The target was a DUF4189 domain-containing protein from Thiothrix, possibly just one domain of it. Its binding site consisted mostly of loops, together with two strand tyrosines and a few helical residues.

Target sequence: MLRLRTIAWLMSLSWLAMLPVSLAAKPAPAPANLIKVYKYQGSLQCQGGGEPLAKMRRQLIKRGVKVLAGQCGVDGLIYPAVCGAPDGHINIFTIQRQSLVKAQSQGFDLLRNLPDAQVTYCKPAP

The starting binder was a 119-residue nanobody (VHH): EVQLVESGGGVVQPGGSLRLSCAASGSTLIILDAYWYRQAAGIERELIATITNVGTAKYVDSVKGRFTISRDNSENTMYLQMNSLRAEDTGLYYCAAIIRGRGRAGFYWGQGTLVTVSS

A model of the two together, with the target as the first chain:
Amino acid sequence: MLRLRTIAWLMSLSWLAMLPVSLAAKPAPAPANLIKVYKYQGSLQCQGGGEPLAKMRRQLIKRGVKVLAGQCGVDGLIYPAVCGAPDGHINIFTIQRQSLVKAQSQGFDLLRNLPDAQVTYCKPAP
Amino acid sequence: EVQLVESGGGVVQPGGSLRLSCAASGSTLIILDAYWYRQAAGIERELIATITNVGTAKYVDSVKGRFTISRDNSENTMYLQMNSLRAEDTGLYYCAAIIRGRGRAGFYWGQGTLVTVSS
Repeated sequence: MLRLRTIAWLMSLSWLAMLPVSLAAKPAPAPANLIKVYKYQGSLQCQGGGEPLAKMRRQLIKRGVKVLAGQCGVDGLIYPAVCGAPDGHINIFTIQRQSLVKAQSQGFDLLRNLPDAQVTYCKPAP
Repeated sequence: EVQLVESGGGVVQPGGSLRLSCAASGSTLIILDAYWYRQAAGIERELIATITNVGTAKYVDSVKGRFTISRDNSENTMYLQMNSLRAEDTGLYYCAAIIRGRGRAGFYWGQGTLVTVSS
């Protein structure tokens, strides 16, 4: 079930078009052995806070999860404009599928369960 | 349709205790992060406690050590145990949560439950 609500992962089309499809006698490595998971940063409107991408990546690595990529994003939900409400900011990690249960034990969930999620630039350090 | 319903509010003397409940209604839902807020008369609603989907809790300083947020994912219910209540704890208490249902996630508020600490 592919909901293409994840935006901003645009690689150059020429770069993607140049990638060979593996046609070996063995089946090609499928992208399906990798998954994207997310966790809320925990930041709040007006107040900021939350766990930065790099710190949360280390949390996963300490639990034995191989992290291939990390990105900042938003969940795409609508929130009331109220200080103290969530701001929808998430950290997104690409991990191996066999690590899903371990990532879920740390509070992560499948990114596809947020069909409106968008990749964003990470907030710069002050 | 997802709804959050608070209960357990009431009148209590200073130093007393109350346990608030917040039940999510609906089929096939998962509560992600959840929150308790309070609103005293003439004051903006303030966050007082958060709990992640794996049970990691955080509190504002004014309630730390007196209030405990918890959750029972099998019952889709969150709780706020309030001990050593003070007059300044009087207010309308709201739960809120990010909830994933069958199709979409959303942020939901409860209707609130009134807590009165009177002396």

All structures and binding outcomes here were computed predictions, and none was measured in an assay. Residues were numbered sequentially along each chain, not by an antibody scheme.

At the start, the binder's Tyr35, Tyr37, Phe107 and Trp109 met the target stretch from Tyr79 to Pro86. Its CDR2 lay against target Gln106 and Gly107, and its CDR3 arginines, Arg100 and Arg104, paired with target Asp109 and Asp116. A script made each design by editing the best one so far, here called the template.

The edit p.Gly106Arg, in CDR3, seemed to hurt predicted binding. The glycine had grazed target Leu77, whereas the arginine found no lasting partner. A long, charged side chain may have been a poor neighbour for that leucine, or the loop may have needed glycine's flexibility. The template was unchanged.

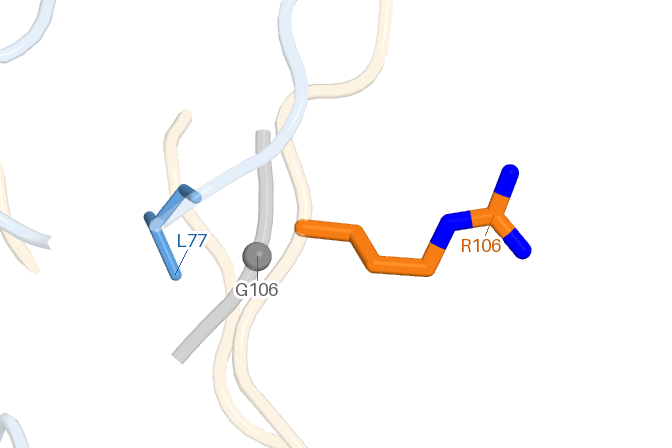
The edit p.Gly106Arg, with the old residue in gray, the new one in orange and target Leu77 in blue. Here and below, any dashes link polar atoms that lie close in one sampled model; some don't hold up in repeat predictions, and the text doesn't count them.

Carrying p.Gly55Ser in CDR2, the modelled complex appeared more stable than the template's. Neither glycine nor serine kept a contact with the target, so the contacts did not explain the gain. Serine allows fewer backbone shapes and might have steadied the loop. This design became the template.

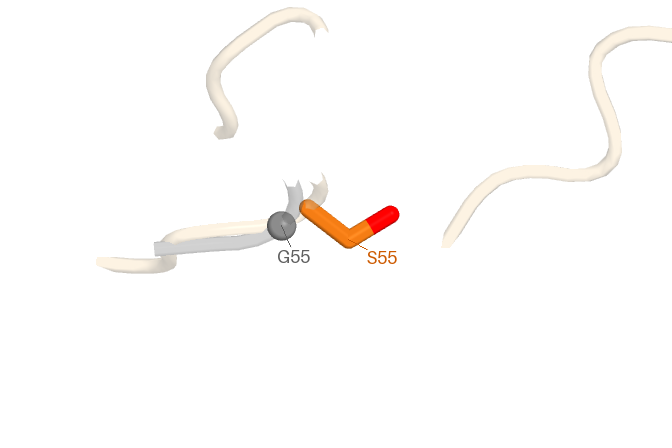
The edit p.Gly55Ser, with no target residue near enough to draw.

Put simply, p.Gly106Phe was predicted to make the binder stick far less tightly. The light touch on target Leu77 disappeared, and binder Val54 left target Gly107, although binder Arg104 gained a hydrogen bond to the backbone of target Gly76. Since both a charged and an aromatic replacement had fared badly, bulk or lost flexibility was a likelier cause than charge. Gly106 stayed.

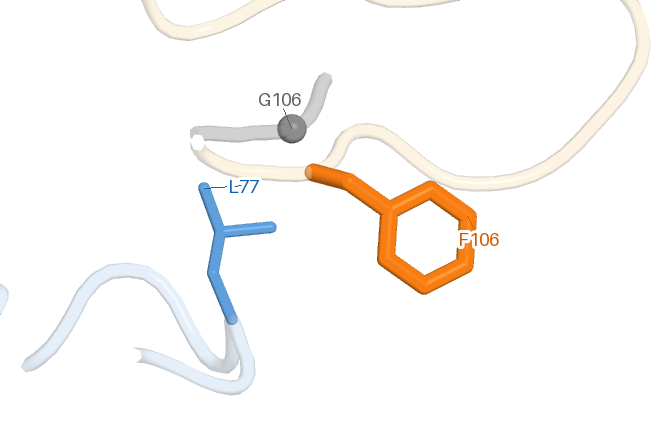
The edit p.Gly106Phe beside target Leu77.

The model suggested that p.Ala105Val, in CDR3, enhanced recognition of the target. Alanine had rested against target Leu77 alone, while valine reached Leu114 as well. Its two extra methyl groups probably buried more nonpolar surface between these leucines. The edit was carried forward.

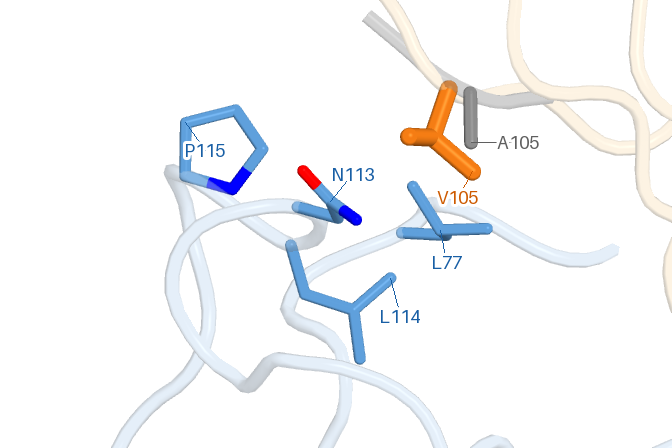
The edit p.Ala105Val with target Leu77, Asn113, Leu114 and Pro115.

The p.Phe107Gln design showed greatly reduced predicted binding. This CDR3 phenylalanine had nestled against target Tyr79, Pro80 and Pro86, whose rings offered good surfaces for an aromatic side chain. With the flexible, polar glutamine, the binder could not be placed reliably on the target, suggesting that the ring had been an anchor. The edit was dropped.

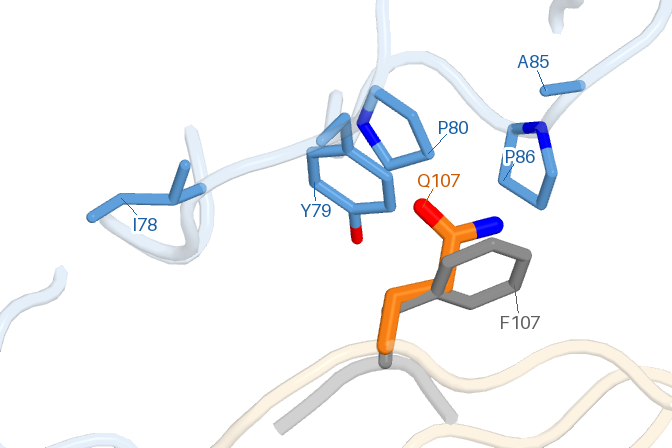
The edit p.Phe107Gln with target residues including Tyr79, Pro80 and Pro86.

According to the model, p.Arg104Lys left the interface about as strong as before. The starting design's salt bridge to target Asp116 was already absent from this template, and neither arginine nor lysine engaged the target consistently. Exchanging one unengaged positive side chain in CDR3 for another presumably changed little. The template kept its arginine.

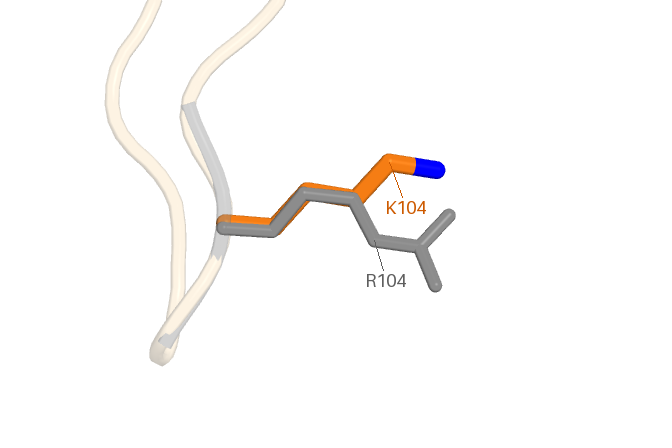
The edit p.Arg104Lys, with no target residue within drawing range.

The CDR1 edit p.Tyr35Val seemed to hurt predicted binding severely. Tyrosine had lain against target Pro86, a common pairing of aromatic and proline rings, and the valine design yielded no trustworthy arrangement of the complex. Valine was nonpolar but probably too short to replace the ring. Tyr35 was retained.

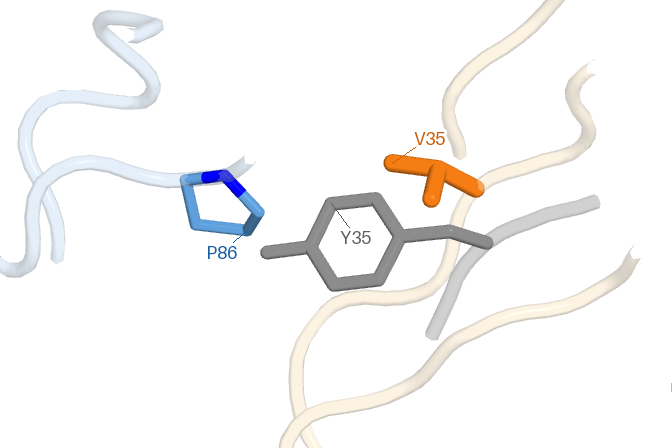
The edit p.Tyr35Val next to target Pro86.

With p.Thr52Asp in CDR2, the computed complex appeared less stable than the template's. Threonine had made no regular contact, whereas aspartate formed a salt bridge with target Lys39, so the contacts alone did not account for the loss. Stripping water from the charges may have cost more than their pairing returned. The edit was not kept.

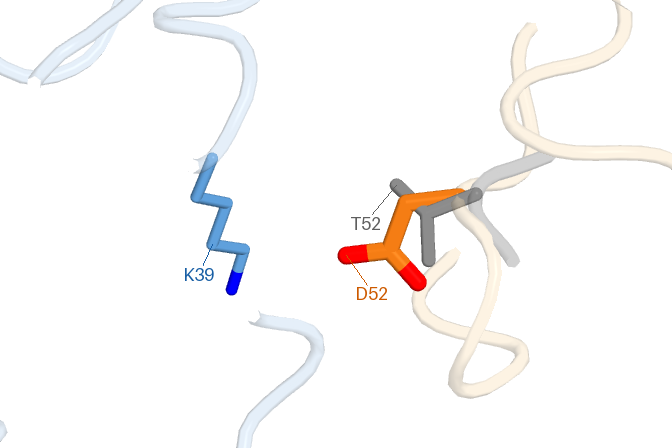
The edit p.Thr52Asp near target Lys39.

Together, p.Leu32Asn in CDR1 and p.Gly101Ser in CDR3 were predicted to make the binder stick more tightly. Leucine had only brushed target Tyr38 and Tyr40, but asparagine hydrogen-bonded to the first and packed against the second, its amide being a natural partner for a tyrosine hydroxyl. Binder position 101 had no stable contact before or after, and binder Ile98 lost its packing against target Tyr79. The new hydrogen bond was a plausible contributor, but neither edit was tried alone. Both entered the template.

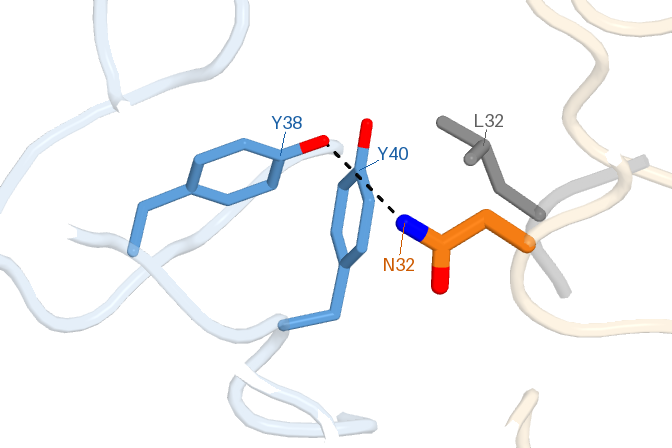
The edit p.Leu32Asn with target Tyr38 and Tyr40.

The model suggested that p.Val105Ile made little difference to recognition. Isoleucine sat against target Leu77 and Leu114 just as valine had. Both side chains were branched and nonpolar, and the extra carbon apparently added nothing useful. Valine remained in the template.

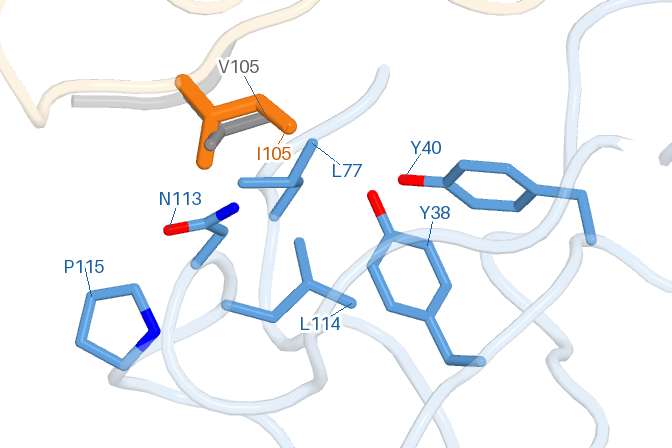
The edit p.Val105Ile with target residues including Leu77 and Leu114.

The p.Asn53Gly design showed much weaker binding in the model. The CDR2 asparagine had pressed against target Gly107 and hydrogen-bonded to its backbone, while glycine hardly reached it. Binder Val54 also came away from target Gln106 and Gly107, and binder Asn32 from target Tyr40. New packing of binder Asp33 against Tyr40 and a salt bridge from binder Lys58 to target Glu51 did not compensate. Asn53 probably held CDR2 in position, and it was kept.

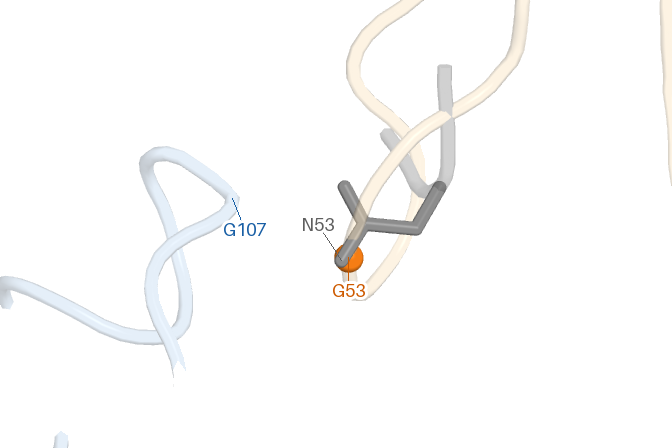
The edit p.Asn53Gly beside target Gly107.

According to the model, the CDR3 pair p.Arg100Asn and p.Phe107Met weakened the interface greatly. Arginine had formed a salt bridge with target Asp109 and leaned on Asn113, whereas asparagine offered only a hydrogen bond to Asp109. Methionine preserved the phenylalanine's contacts with target Tyr79 and Pro86 but missed Pro80. Elsewhere, binder Asn32, Val54 and Val105 lost their respective links to target Tyr38, Gly107 and Leu77. The loss of the charge could not be separated from that of the ring, and both edits were discarded.

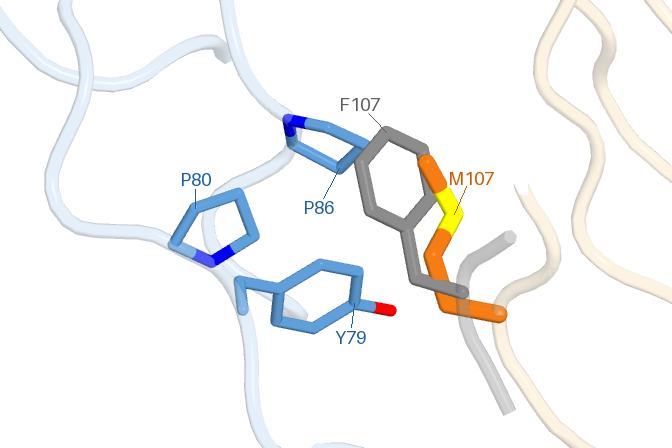
The edit p.Phe107Met with target Tyr79, Pro80 and Pro86.

The edit p.Asn32Asp seemed to hurt predicted binding. Aspartate kept both the hydrogen bond to target Tyr38 and the packing against Tyr40, so no lost contact explained the result. A charged group may have been harder than a neutral amide to shelter against these rings. The template retained Asn32.

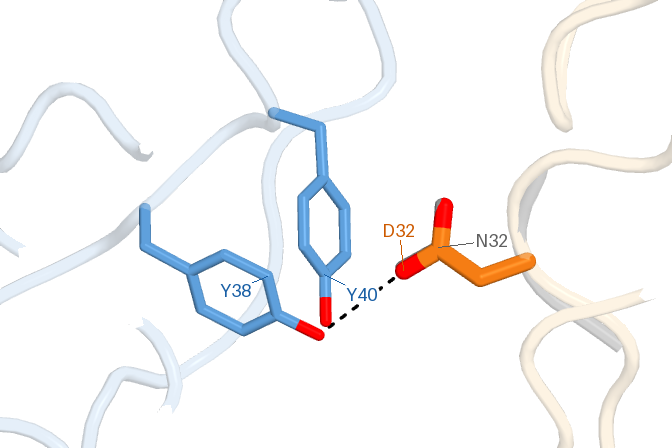
The edit p.Asn32Asp alongside target Tyr38 and Tyr40.

Carrying p.Tyr35Thr, the modelled complex appeared less stable than the template's. Threonine only skimmed target Pro86, where the tyrosine had packed, and the binder shifted. Its Asp33 now met Pro86, and its Leu47 met target Val82 and Gly84. In exchange, binder Asn32 lost its hydrogen bond to target Tyr38, and binder Tyr37 lost both its hydrogen bond and its packing at Gly84. As with valine, a small side chain seemed unable to stand in for the ring. The template stood.

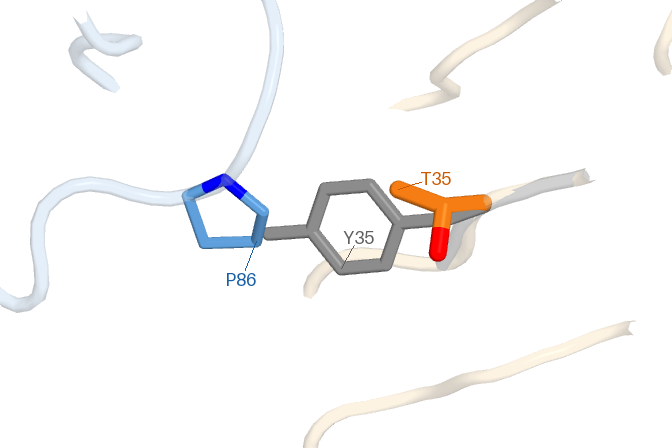
The edit p.Tyr35Thr near target Pro86, with the old binder laid onto the new pose.

In short, the CDR3 edit p.Ile98Met was predicted to make the binder hold on far less tightly. Isoleucine had touched both target Tyr40 and Pro86, while methionine met Tyr79 instead. Both were nonpolar, so shape probably mattered, with the compact, branched isoleucine fitting better between the target's strand and loop. The edit was set aside.

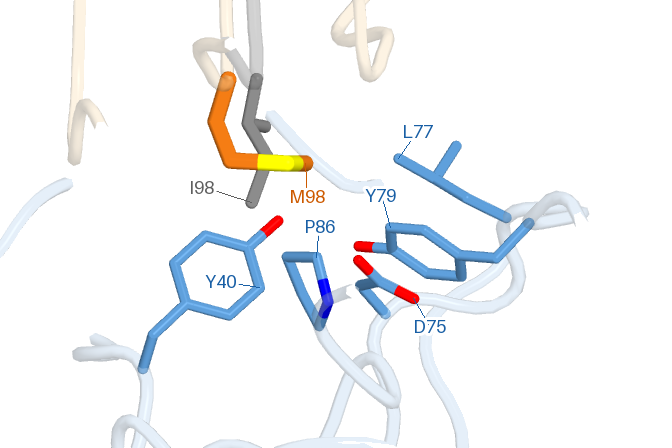
The edit p.Ile98Met with target residues including Tyr40, Tyr79 and Pro86.

The model suggested that p.Ile98Leu combined with p.Val105Trp strongly hindered recognition. Leucine kept target Tyr40 but traded Pro86 for Tyr79. Tryptophan still lay against target Leu77 and Leu114 and added a hydrogen bond to the backbone of Asn113, yet binder Arg100 lost its hold on target Asp109 and Asn113. The large ring may have crowded out the arginine, although either edit could have been responsible. Neither was carried forward.

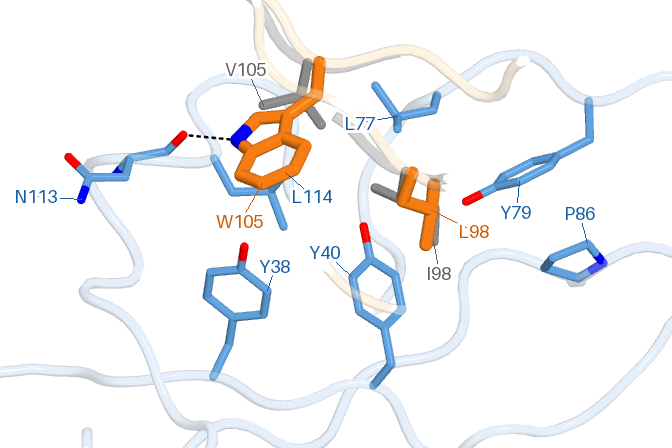
The edits p.Ile98Leu and p.Val105Trp with target residues including Tyr40, Leu77, Tyr79, Pro86, Asn113 and Leu114.

The best design overall carried p.Leu32Asn, p.Gly55Ser, p.Gly101Ser and p.Ala105Val. It was predicted to bind far better than the starting nanobody, and its interface was modelled with confidence.

Final sequence: EVQLVESGGGVVQPGGSLRLSCAASGSTLIINDAYWYRQAAGIERELIATITNVSTAKYVDSVKGRFTISRDNSENTMYLQMNSLRAEDTGLYYCAAIIRSRGRVGFYWGQGTLVTVSS

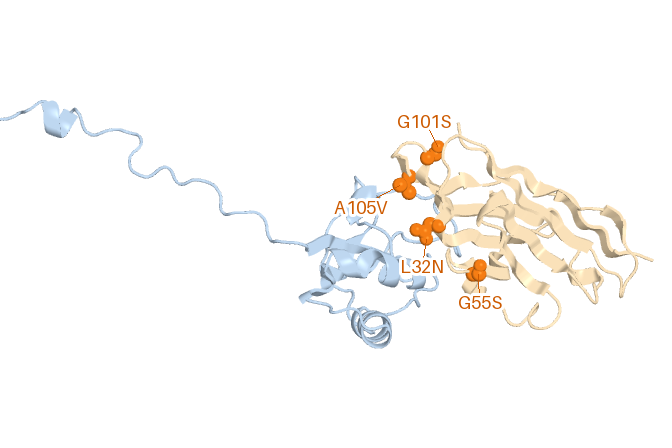
The whole final complex, with the target in pale blue, the binder in pale orange and the side chains that differed from the start as orange spheres.

The predictions favoured aromatic rings at binder positions 35 and 107, set against the target's Tyr79 to Pro86 stretch, with framework Tyr37 and Trp109 alongside and Leu47 against target Leu44. They favoured isoleucine at binder position 98, between target Tyr40 and Pro86, and valine or isoleucine at 105, spanning target Leu77 and Leu114. The preferred polar contacts came from neutral asparagines at binder positions 32 and 53, hydrogen-bonded to target Tyr38 and the Gly107 backbone. Binder Arg100 opposite target Asp109 also looked worth keeping, although it was never edited alone. Ser55 helped the binder without a steady contact, while the part played by its Ser101 remained unknown.

On the binder, the predictions disfavoured large side chains at 106, removal of the rings at 35 and 107, glycine at 53, methionine at 98, and aspartate at 32 or 52. An added hydrogen bond or salt bridge did not by itself bring better predicted binding, particularly when established contacts were lost elsewhere.